# A nanobody against a sigma factor's helical face

An isoleucine flanked by glutamates sits on a helix of the target, a Sigma-70 family RNA polymerase sigma factor from Eubacterium. The binder facing it is a 120-residue nanobody. Every structure and outcome here is computed, and none has been confirmed by experiment.

Target sequence: MKLLEKDDSVISLKAELAIIQEEIIYLTQLEEKWMRLSEKTPYTKVERKKQILKQLTLIREALGEQRRQEHLLEKSLKVILEAIPKLKNIQKKVFYMQRYTGKSLVQIAEELEYDYDYIRHVASKANQAMKHQIK

Starting binder: QWQLVESGGGLVQAGGSLRLSCTASGFTFSELNLGWYRQTAGNEREWVALIFRSGSTNYADSVKGRFTISRDNAKNTVYLQMNSLKPEDTAVYYCTARLFSLGRLSSTYWGQGTPVTVSS

Backbone model:
């Protein structure tokens, strides 16, 4: 696992997590709709009931898989995000603050209580140094 | 069979605006989760924005407040409105579609890309 070595992996994880979470919402709503259809379908309609129950099984299996993937991604993101405040290297800290928070260099300088010109210099060095690692 | 066709890219000065469009065919458009990614030379594709079938949106931190993703299901089209453009936004922009499929992991479909250049 290449934590903090490949910056675009965190952006990719955030995108995948957003997709998975939306799919979980959709599947949950779909399960509710099919459960209501099952409740309204008498057992005497054997073939219809069988198809409804088959659909519910597929939905529940997909939901379980998506929740497992959600957990794995949340765990991975937690590990990466918990590592940022432990960074001693100011270049790495500034680099990741820019990429993960979207803050301007002025905001970063203010938050870290450094001179803006210093932070601008640090950011330039960090962007140059990290450019090859990201590739 | 299916197509994703981007348009609206071009050359623009910093601070300017562009609106990208992506028309999808060969899909049930209302069931798609749609997105925009971008790629600069020598780098991997980077997520920019997502819009889900529900209408919910999600943005990369670097574009929040400047870019807006939207969809028009009647026109089978997803848009990316890009305001306050910076030279760092220079990239080839790709439209994506993700079709949900029960029982299997959905696939991501990619357009050919539309180049955007932001001059300082």
């Amino acid at each position: 696992m290449k934590l903090l070595e490949k910056d675009d992996s965190v952006i990719s994880l955030k995108a995948e997590l957003a997709i998975i979470q939306e799919e979980i919402i959709y599947l949950t709503q779909l399960e509710e709709k099919w459960m209501r259809l099952s409740e309204k379908t008498p057992y005497t309609k054997v073939e219809r009931k069988k198809q409804i129950l088959k659909q519910l099984t597929l939905i529940r299996e997909a939901l379980g898989e998506q929740r497992r993937q959600e957990h794995l991604l949340e765990k991975s993101l937690k590990v990466i995000l918990e590592a940022i405040p432990k960074l001693k290297n100011i270049q790495k800290k500034v680099f990741y603050m820019q990429r993960y928070t979207g803050k301007s260099l002025v905001q970063i300088a203010e938050e870290l209580e450094y001179d803006y010109d210093y932070i601008r210099h640090v950011a330039s060095k960090a962007n140059q140094a990290m450019k090859h690692q990201i590739k | 069979q299916w197509q994703l066709v981007e348009s609206g890219g071009g050359l623009v000065q910093a601070g300017g605006s562009l609106r990208l469009s992506c028309t999808a065919s060969g899909f049930t458009f209302s069931e798609l989760n749609l997105g925009w990614y971008r790629q600069t030379a020598g780098n991997e594709r980077e997520w920019v924005a997502l819009i889900f079938r529900s209408g919910s949106t999600n943005y990369a931190d670097s574009v929040k407040g400047r870019f807006t993703i939207s969809r028009d299901n009647a026109k089978n089209t997803v848009y990316l409105q890009m305001n306050s453009l910076k030279p760092e936004d220079t990239a080839v922009y790709y439209c994506t579609a993700r079709l949900f499929s029960l029982g299997r992991l959905s696939s991501t479909y990619w357009g050919q890309g539309t180049p955007v250049t932001v001059s300082s």

Numbering runs sequentially along each chain, without an antibody scheme, and all changes are in the binder. That isoleucine, target Ile19, initially meets binder Leu50 and Phe52 from the CDR2 loop and Arg98 from CDR3.

## The CDR2 loop

Is changing arginine 53 to glycine likely to make the binder stickier toward the target? No, likely far less sticky. Binder Arg53 rests against target Tyr26, and glycine removes that side chain while making the backbone more flexible. The candidate cannot be placed reliably on the target, so either cause is only an inference.

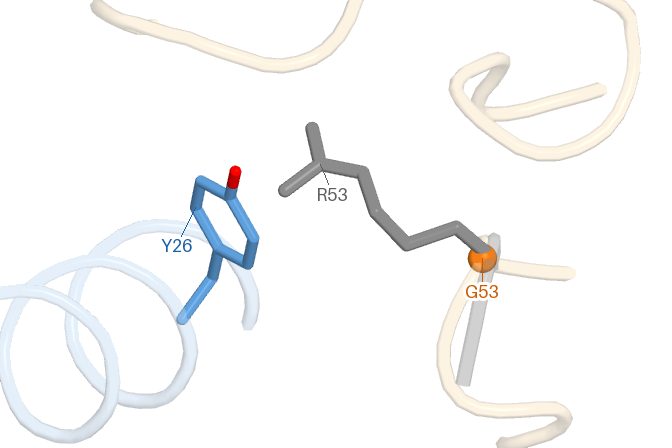
Arginine 53 to glycine, overlaid on the earlier pose near target Tyr26, with the old residue gray, the new orange and the target blue. These views use one predicted model apiece and draw its polar contacts as dashes; some don't hold up in repeat predictions, and the text doesn't count them.

After changing arginine 53 to methionine and asparagine 58 to leucine, how well does this binder bind? Probably less well than before. The original residues touch target Tyr26 and Ala18, respectively. Losing a positive charge near an acidic helix may hurt, but the new pose is uncertain and neither change is isolated.

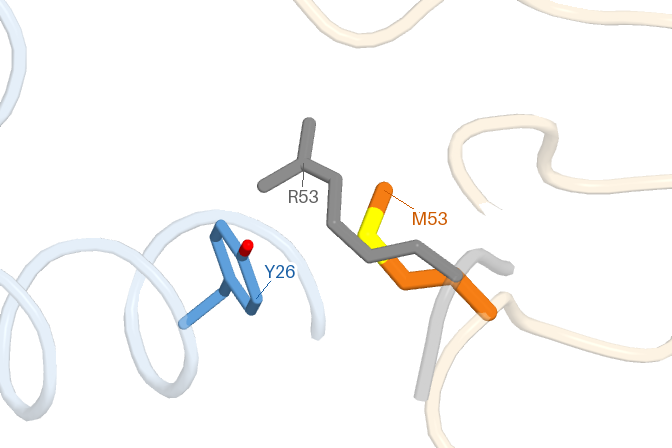
Arginine 53 to methionine, beside target Tyr26.

Does changing serine 56 to glutamate reduce how well the binder holds on? No, the predicted hold becomes firmer, making this the best design so far. Serine only grazes target Glu22 and glutamate makes no lasting contact, so local contacts do not explain the gain. The pose shifts, however: binder Asn33 and Arg53 bond to target Glu22 in place of binder Ser54, and binder Arg98 gains a salt bridge to target Glu23.

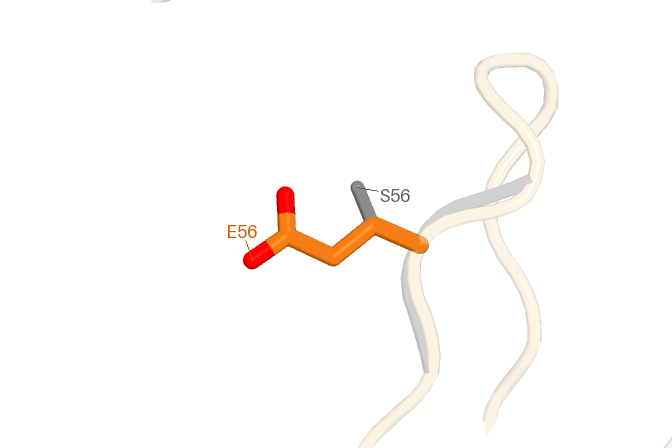
Serine 56 to glutamate, with the old binder overlaid on the new pose.

## CDR1 and the target's glutamates

True or false: changing asparagine 33 to histidine, leucine 99 to glutamate and arginine 104 to serine would favor binding. True, as modelled, and all three carry forward. Binder Asn33 hydrogen-bonds to target Glu22, whereas His33 lies against target Ile19 and bonds to Glu23. A polar ring plausibly suits this border between greasy and charged surface. The salt bridges also move, binder Arg53 to target Glu23 and binder Arg98 to target Glu16. Binder positions 99 and 104 make no persistent contact, but may still contribute.

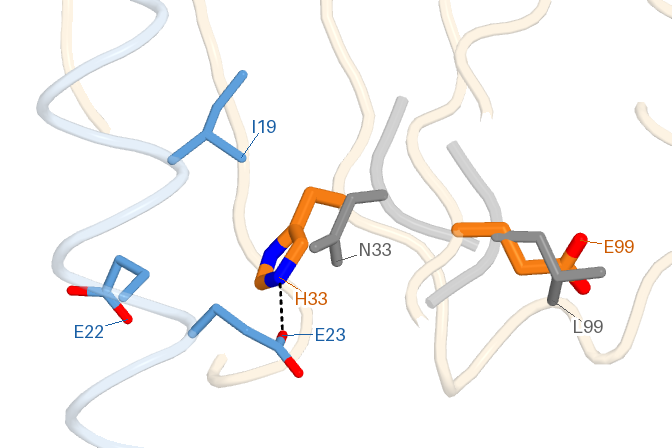
Asparagine 33 to histidine and leucine 99 to glutamate, with target Ile19, Glu22 and Glu23.

Is changing histidine 33 to aspartate, serine 104 to threonine and leucine 105 to proline likely to make the binder stickier? No, likely less sticky. Aspartate gives up histidine's contacts and puts a negative charge beside target Glu23, which probably repels it. The other new residues stay off the target, while binder Arg98 loses its bridge to target Glu16.

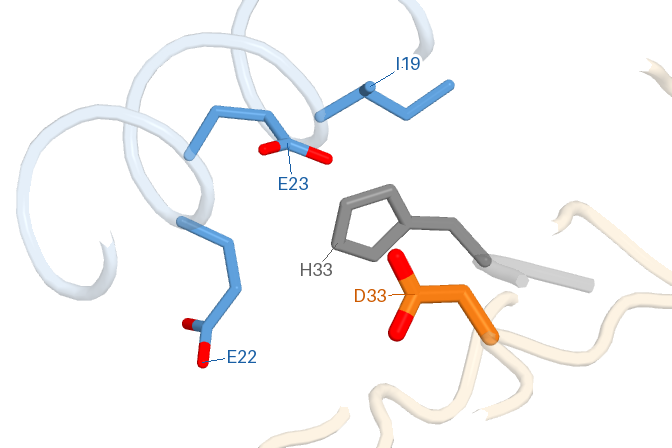
Histidine 33 to aspartate, near target Ile19, Glu22 and Glu23.

After changing histidine 33 to arginine, how well does this binder bind? Probably far less well. Histidine's contacts with target Ile19 and Glu23 give way to an unreliable pose. Positive charge alone appears insufficient here, perhaps because arginine is too long for the space.

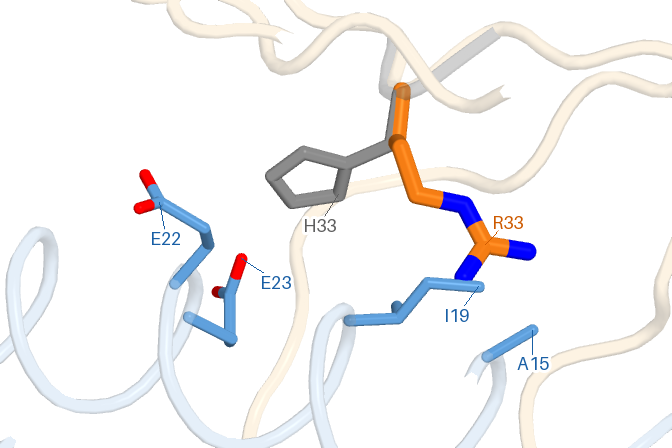
Histidine 33 to arginine, overlaid on the earlier pose near target Ala15, Ile19, Glu22 and Glu23.

## Around target Glu22

Does changing serine 54 to arginine, serine 104 to lysine and serine 106 to tyrosine reduce the binder's hold? Yes, the predicted hold is reduced. Binder position 54 trades a hydrogen bond with target Glu22 for a salt bridge. Binder Tyr106 brushes target Glu16 and Ile19, and the lysine finds no stable partner. These contacts do not explain the decline, but show that a new salt bridge guarantees no gain.

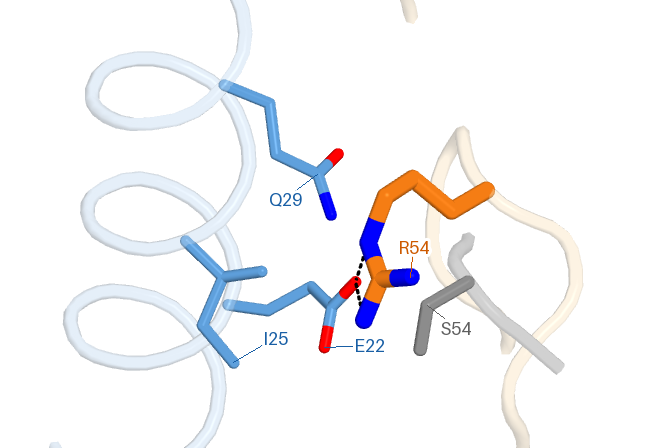
Serine 54 to arginine, with target Glu22, Ile25 and Gln29.

True or false: changing phenylalanine 52 to lysine, arginine 53 to phenylalanine and serine 107 to glutamate would favor binding. False; it is expected to disfavor binding strongly. Binder position 52 loses target Ile19, and position 53 keeps target Tyr26 but forfeits its bridge to Glu23. The new glutamate stays unengaged, while binder Phe100 leaves target Ile19, Ile20 and Gln66. Lost hydrophobic cover and charge pairing may both matter.

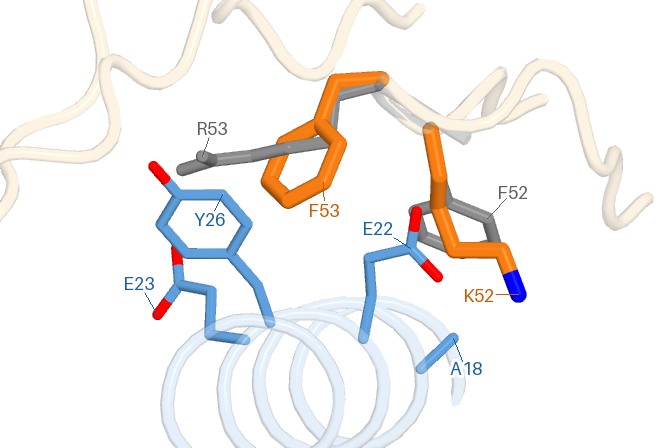
Phenylalanine 52 to lysine and arginine 53 to phenylalanine, with the old binder overlaid on the new pose near target Ala18, Glu22, Glu23 and Tyr26.

Is changing phenylalanine 52 to leucine and serine 106 to threonine likely to make the binder stickier? No, likely less sticky. Leucine keeps target Ile19 and Glu22 but misses Ala18, suggesting that the broader ring fits better. The threonine has no regular contact, and the shifted pose brings binder Glu56 near the like charge of target Glu22.

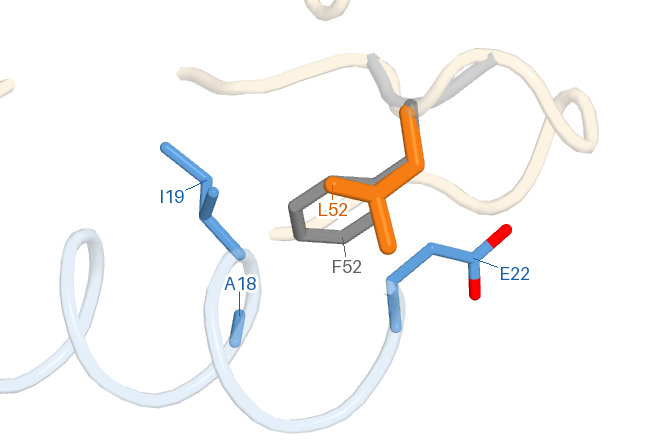
Phenylalanine 52 to leucine, with the old binder overlaid on the new pose near target Ala18, Ile19 and Glu22.

After changing glutamate 56 to serine and serine 104 to arginine, how well does this binder bind? Probably better than before, and both reversions carry forward. Binder position 56 skims target Glu22 either way, and position 104 remains unengaged, so direct contacts offer little explanation. A less negative binder may suit this acidic face, although the earlier gain with binder Glu56 suggests that any such preference depends on context.

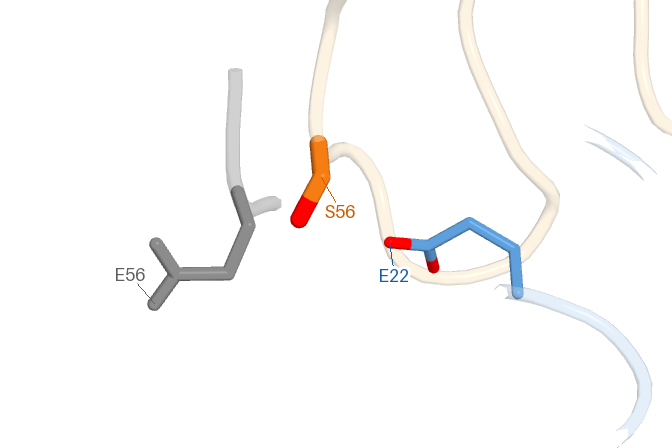
Glutamate 56 to serine, beside target Glu22.

## CDR3 and its neighbors around target Ile19

Does changing histidine 33 to phenylalanine, threonine 57 to proline and arginine 98 to lysine reduce the hold? Yes, the predicted hold is greatly reduced. Phenylalanine still covers target Ile19 and Glu22 but cannot hydrogen-bond to Glu23. Lysine preserves the bridge to target Glu16. Proline lies off the interface yet might distort CDR2, where binder Leu50 loses target Ala15 and binder Phe52 loses target Ile19. No single change can be blamed.

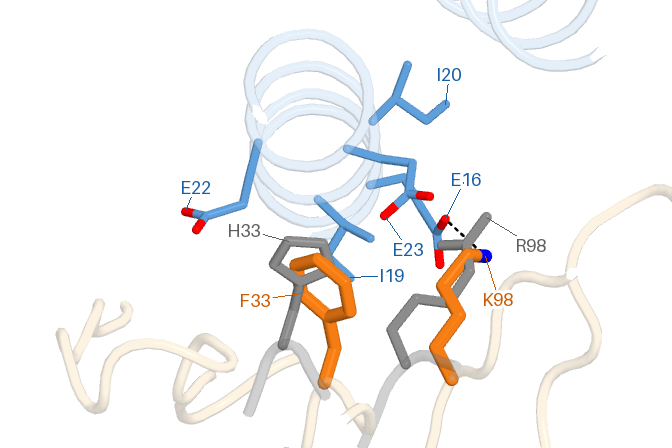
Histidine 33 to phenylalanine and arginine 98 to lysine, with target Glu16, Ile19, Glu22 and Glu23.

True or false: relative to the best design so far, changing leucine 105 to serine would favor binding. False; predicted binding is about the same, and the leucine stays. Neither side chain settles against the target, which may explain the tolerance.

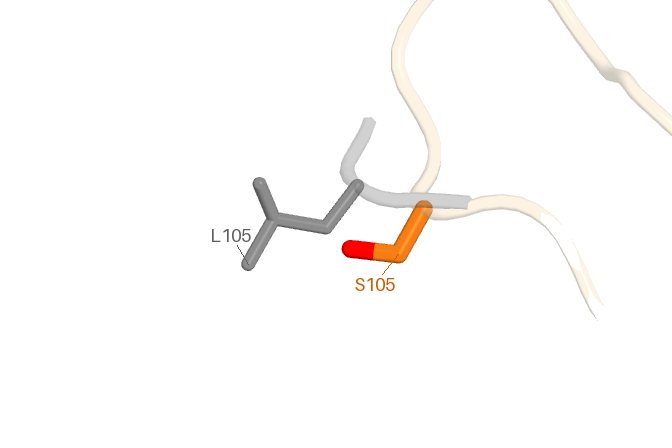
Leucine 105 to serine, with no target residue close enough to show.

Is changing leucine 50 to tyrosine, phenylalanine 100 to methionine and glycine 103 to methionine likely to make the binder stickier? No, likely far less sticky. Binder Phe100 spans target Ile19, Ile20, Glu23 and Gln66, while its replacement keeps only Glu23. The tyrosine retains target Ala15 and Ile19, and binder position 103 still just reaches target Leu58. The missing ring is a plausible cause, though not isolated here.

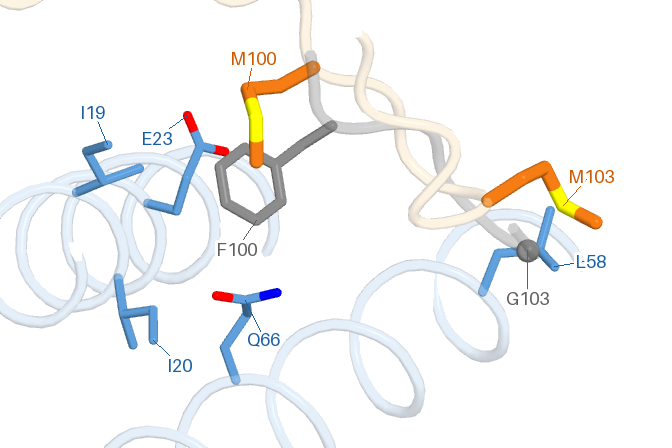
Phenylalanine 100 and glycine 103 to methionine, with target Ile19, Ile20, Glu23, Leu58 and Gln66.

After changing phenylalanine 100 to lysine, how well does this binder bind? Probably far less well. Lysine abandons target Ile19, Ile20 and Gln66, lying along Glu23 and Tyr26 without a salt bridge. Binder Leu102 also loses target Ile59. This lone change suggests that the position needs a hydrophobic ring despite the nearby acid.

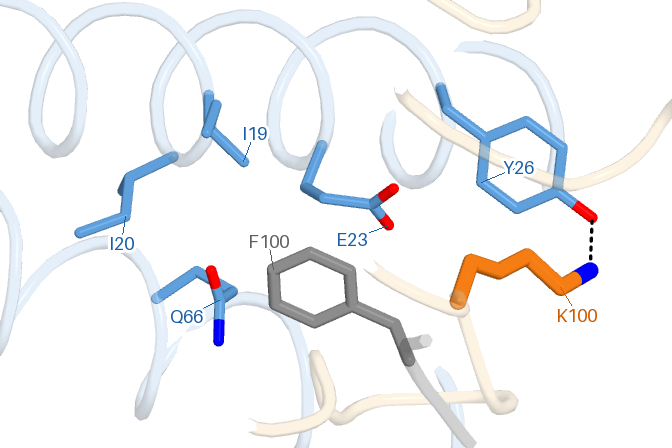
Phenylalanine 100 to lysine, with target Ile19, Ile20, Glu23, Tyr26 and Gln66.

Does changing histidine 33 to asparagine and asparagine 58 to glutamate weaken the hold? Yes, the modelled hold falls sharply. Binder Asn33 scarcely reaches target Glu23, losing histidine's packing and hydrogen bond, and binder Arg53 loses its salt bridge. Binder position 58 still grazes target Ala18 but now carries a negative charge, so either change could contribute.

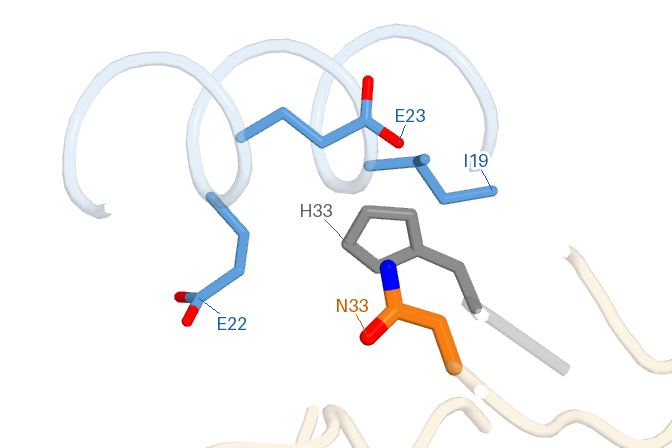
Histidine 33 to asparagine, near target Ile19, Glu22 and Glu23.

## The whole interface

The best design overall is the candidate that restores binder Ser56 and Arg104: QWQLVESGGGLVQAGGSLRLSCTASGFTFSELHLGWYRQTAGNEREWVALIFRSGSTNYADSVKGRFTISRDNAKNTVYLQMNSLKPEDTAVYYCTAREFSLGRLSSTYWGQGTPVTVSS

It differs from the start only by asparagine 33 to histidine and leucine 99 to glutamate. Together these give far better predicted binding, with moderate confidence in the modelled interface.

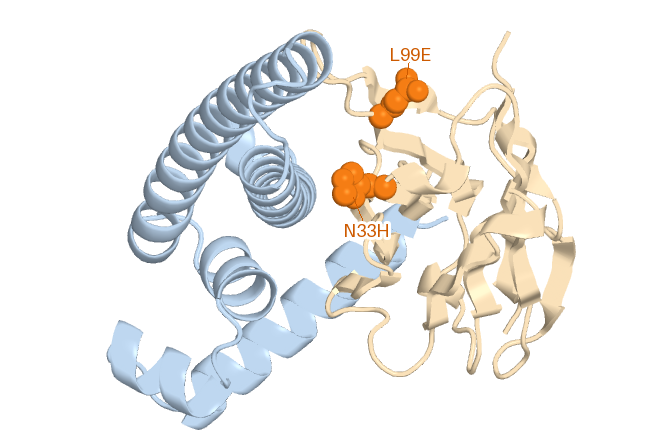
The final complex, with the target pale blue, the binder pale orange and side chains that differ from the start as orange spheres.

The predictions favor hydrophobic cover over target Ile19, edged with polar partners for the glutamates. On the binder, that means phenylalanine at 52 and 100, and histidine at 33 to combine packing with a hydrogen bond. Binder Arg53 pairs with target Glu23 and leans on Tyr26, small polar binder Ser54 bonds to target Glu22, and positive binder Arg98 pairs with target Glu16. Binder Trp47, Leu50 and Leu102 extend the hydrophobic contact, though none is tested alone.

The predictions argue against replacing those central rings with charged or smaller side chains, stripping arginine from binder position 53, or adding positive charge merely because a target glutamate is near.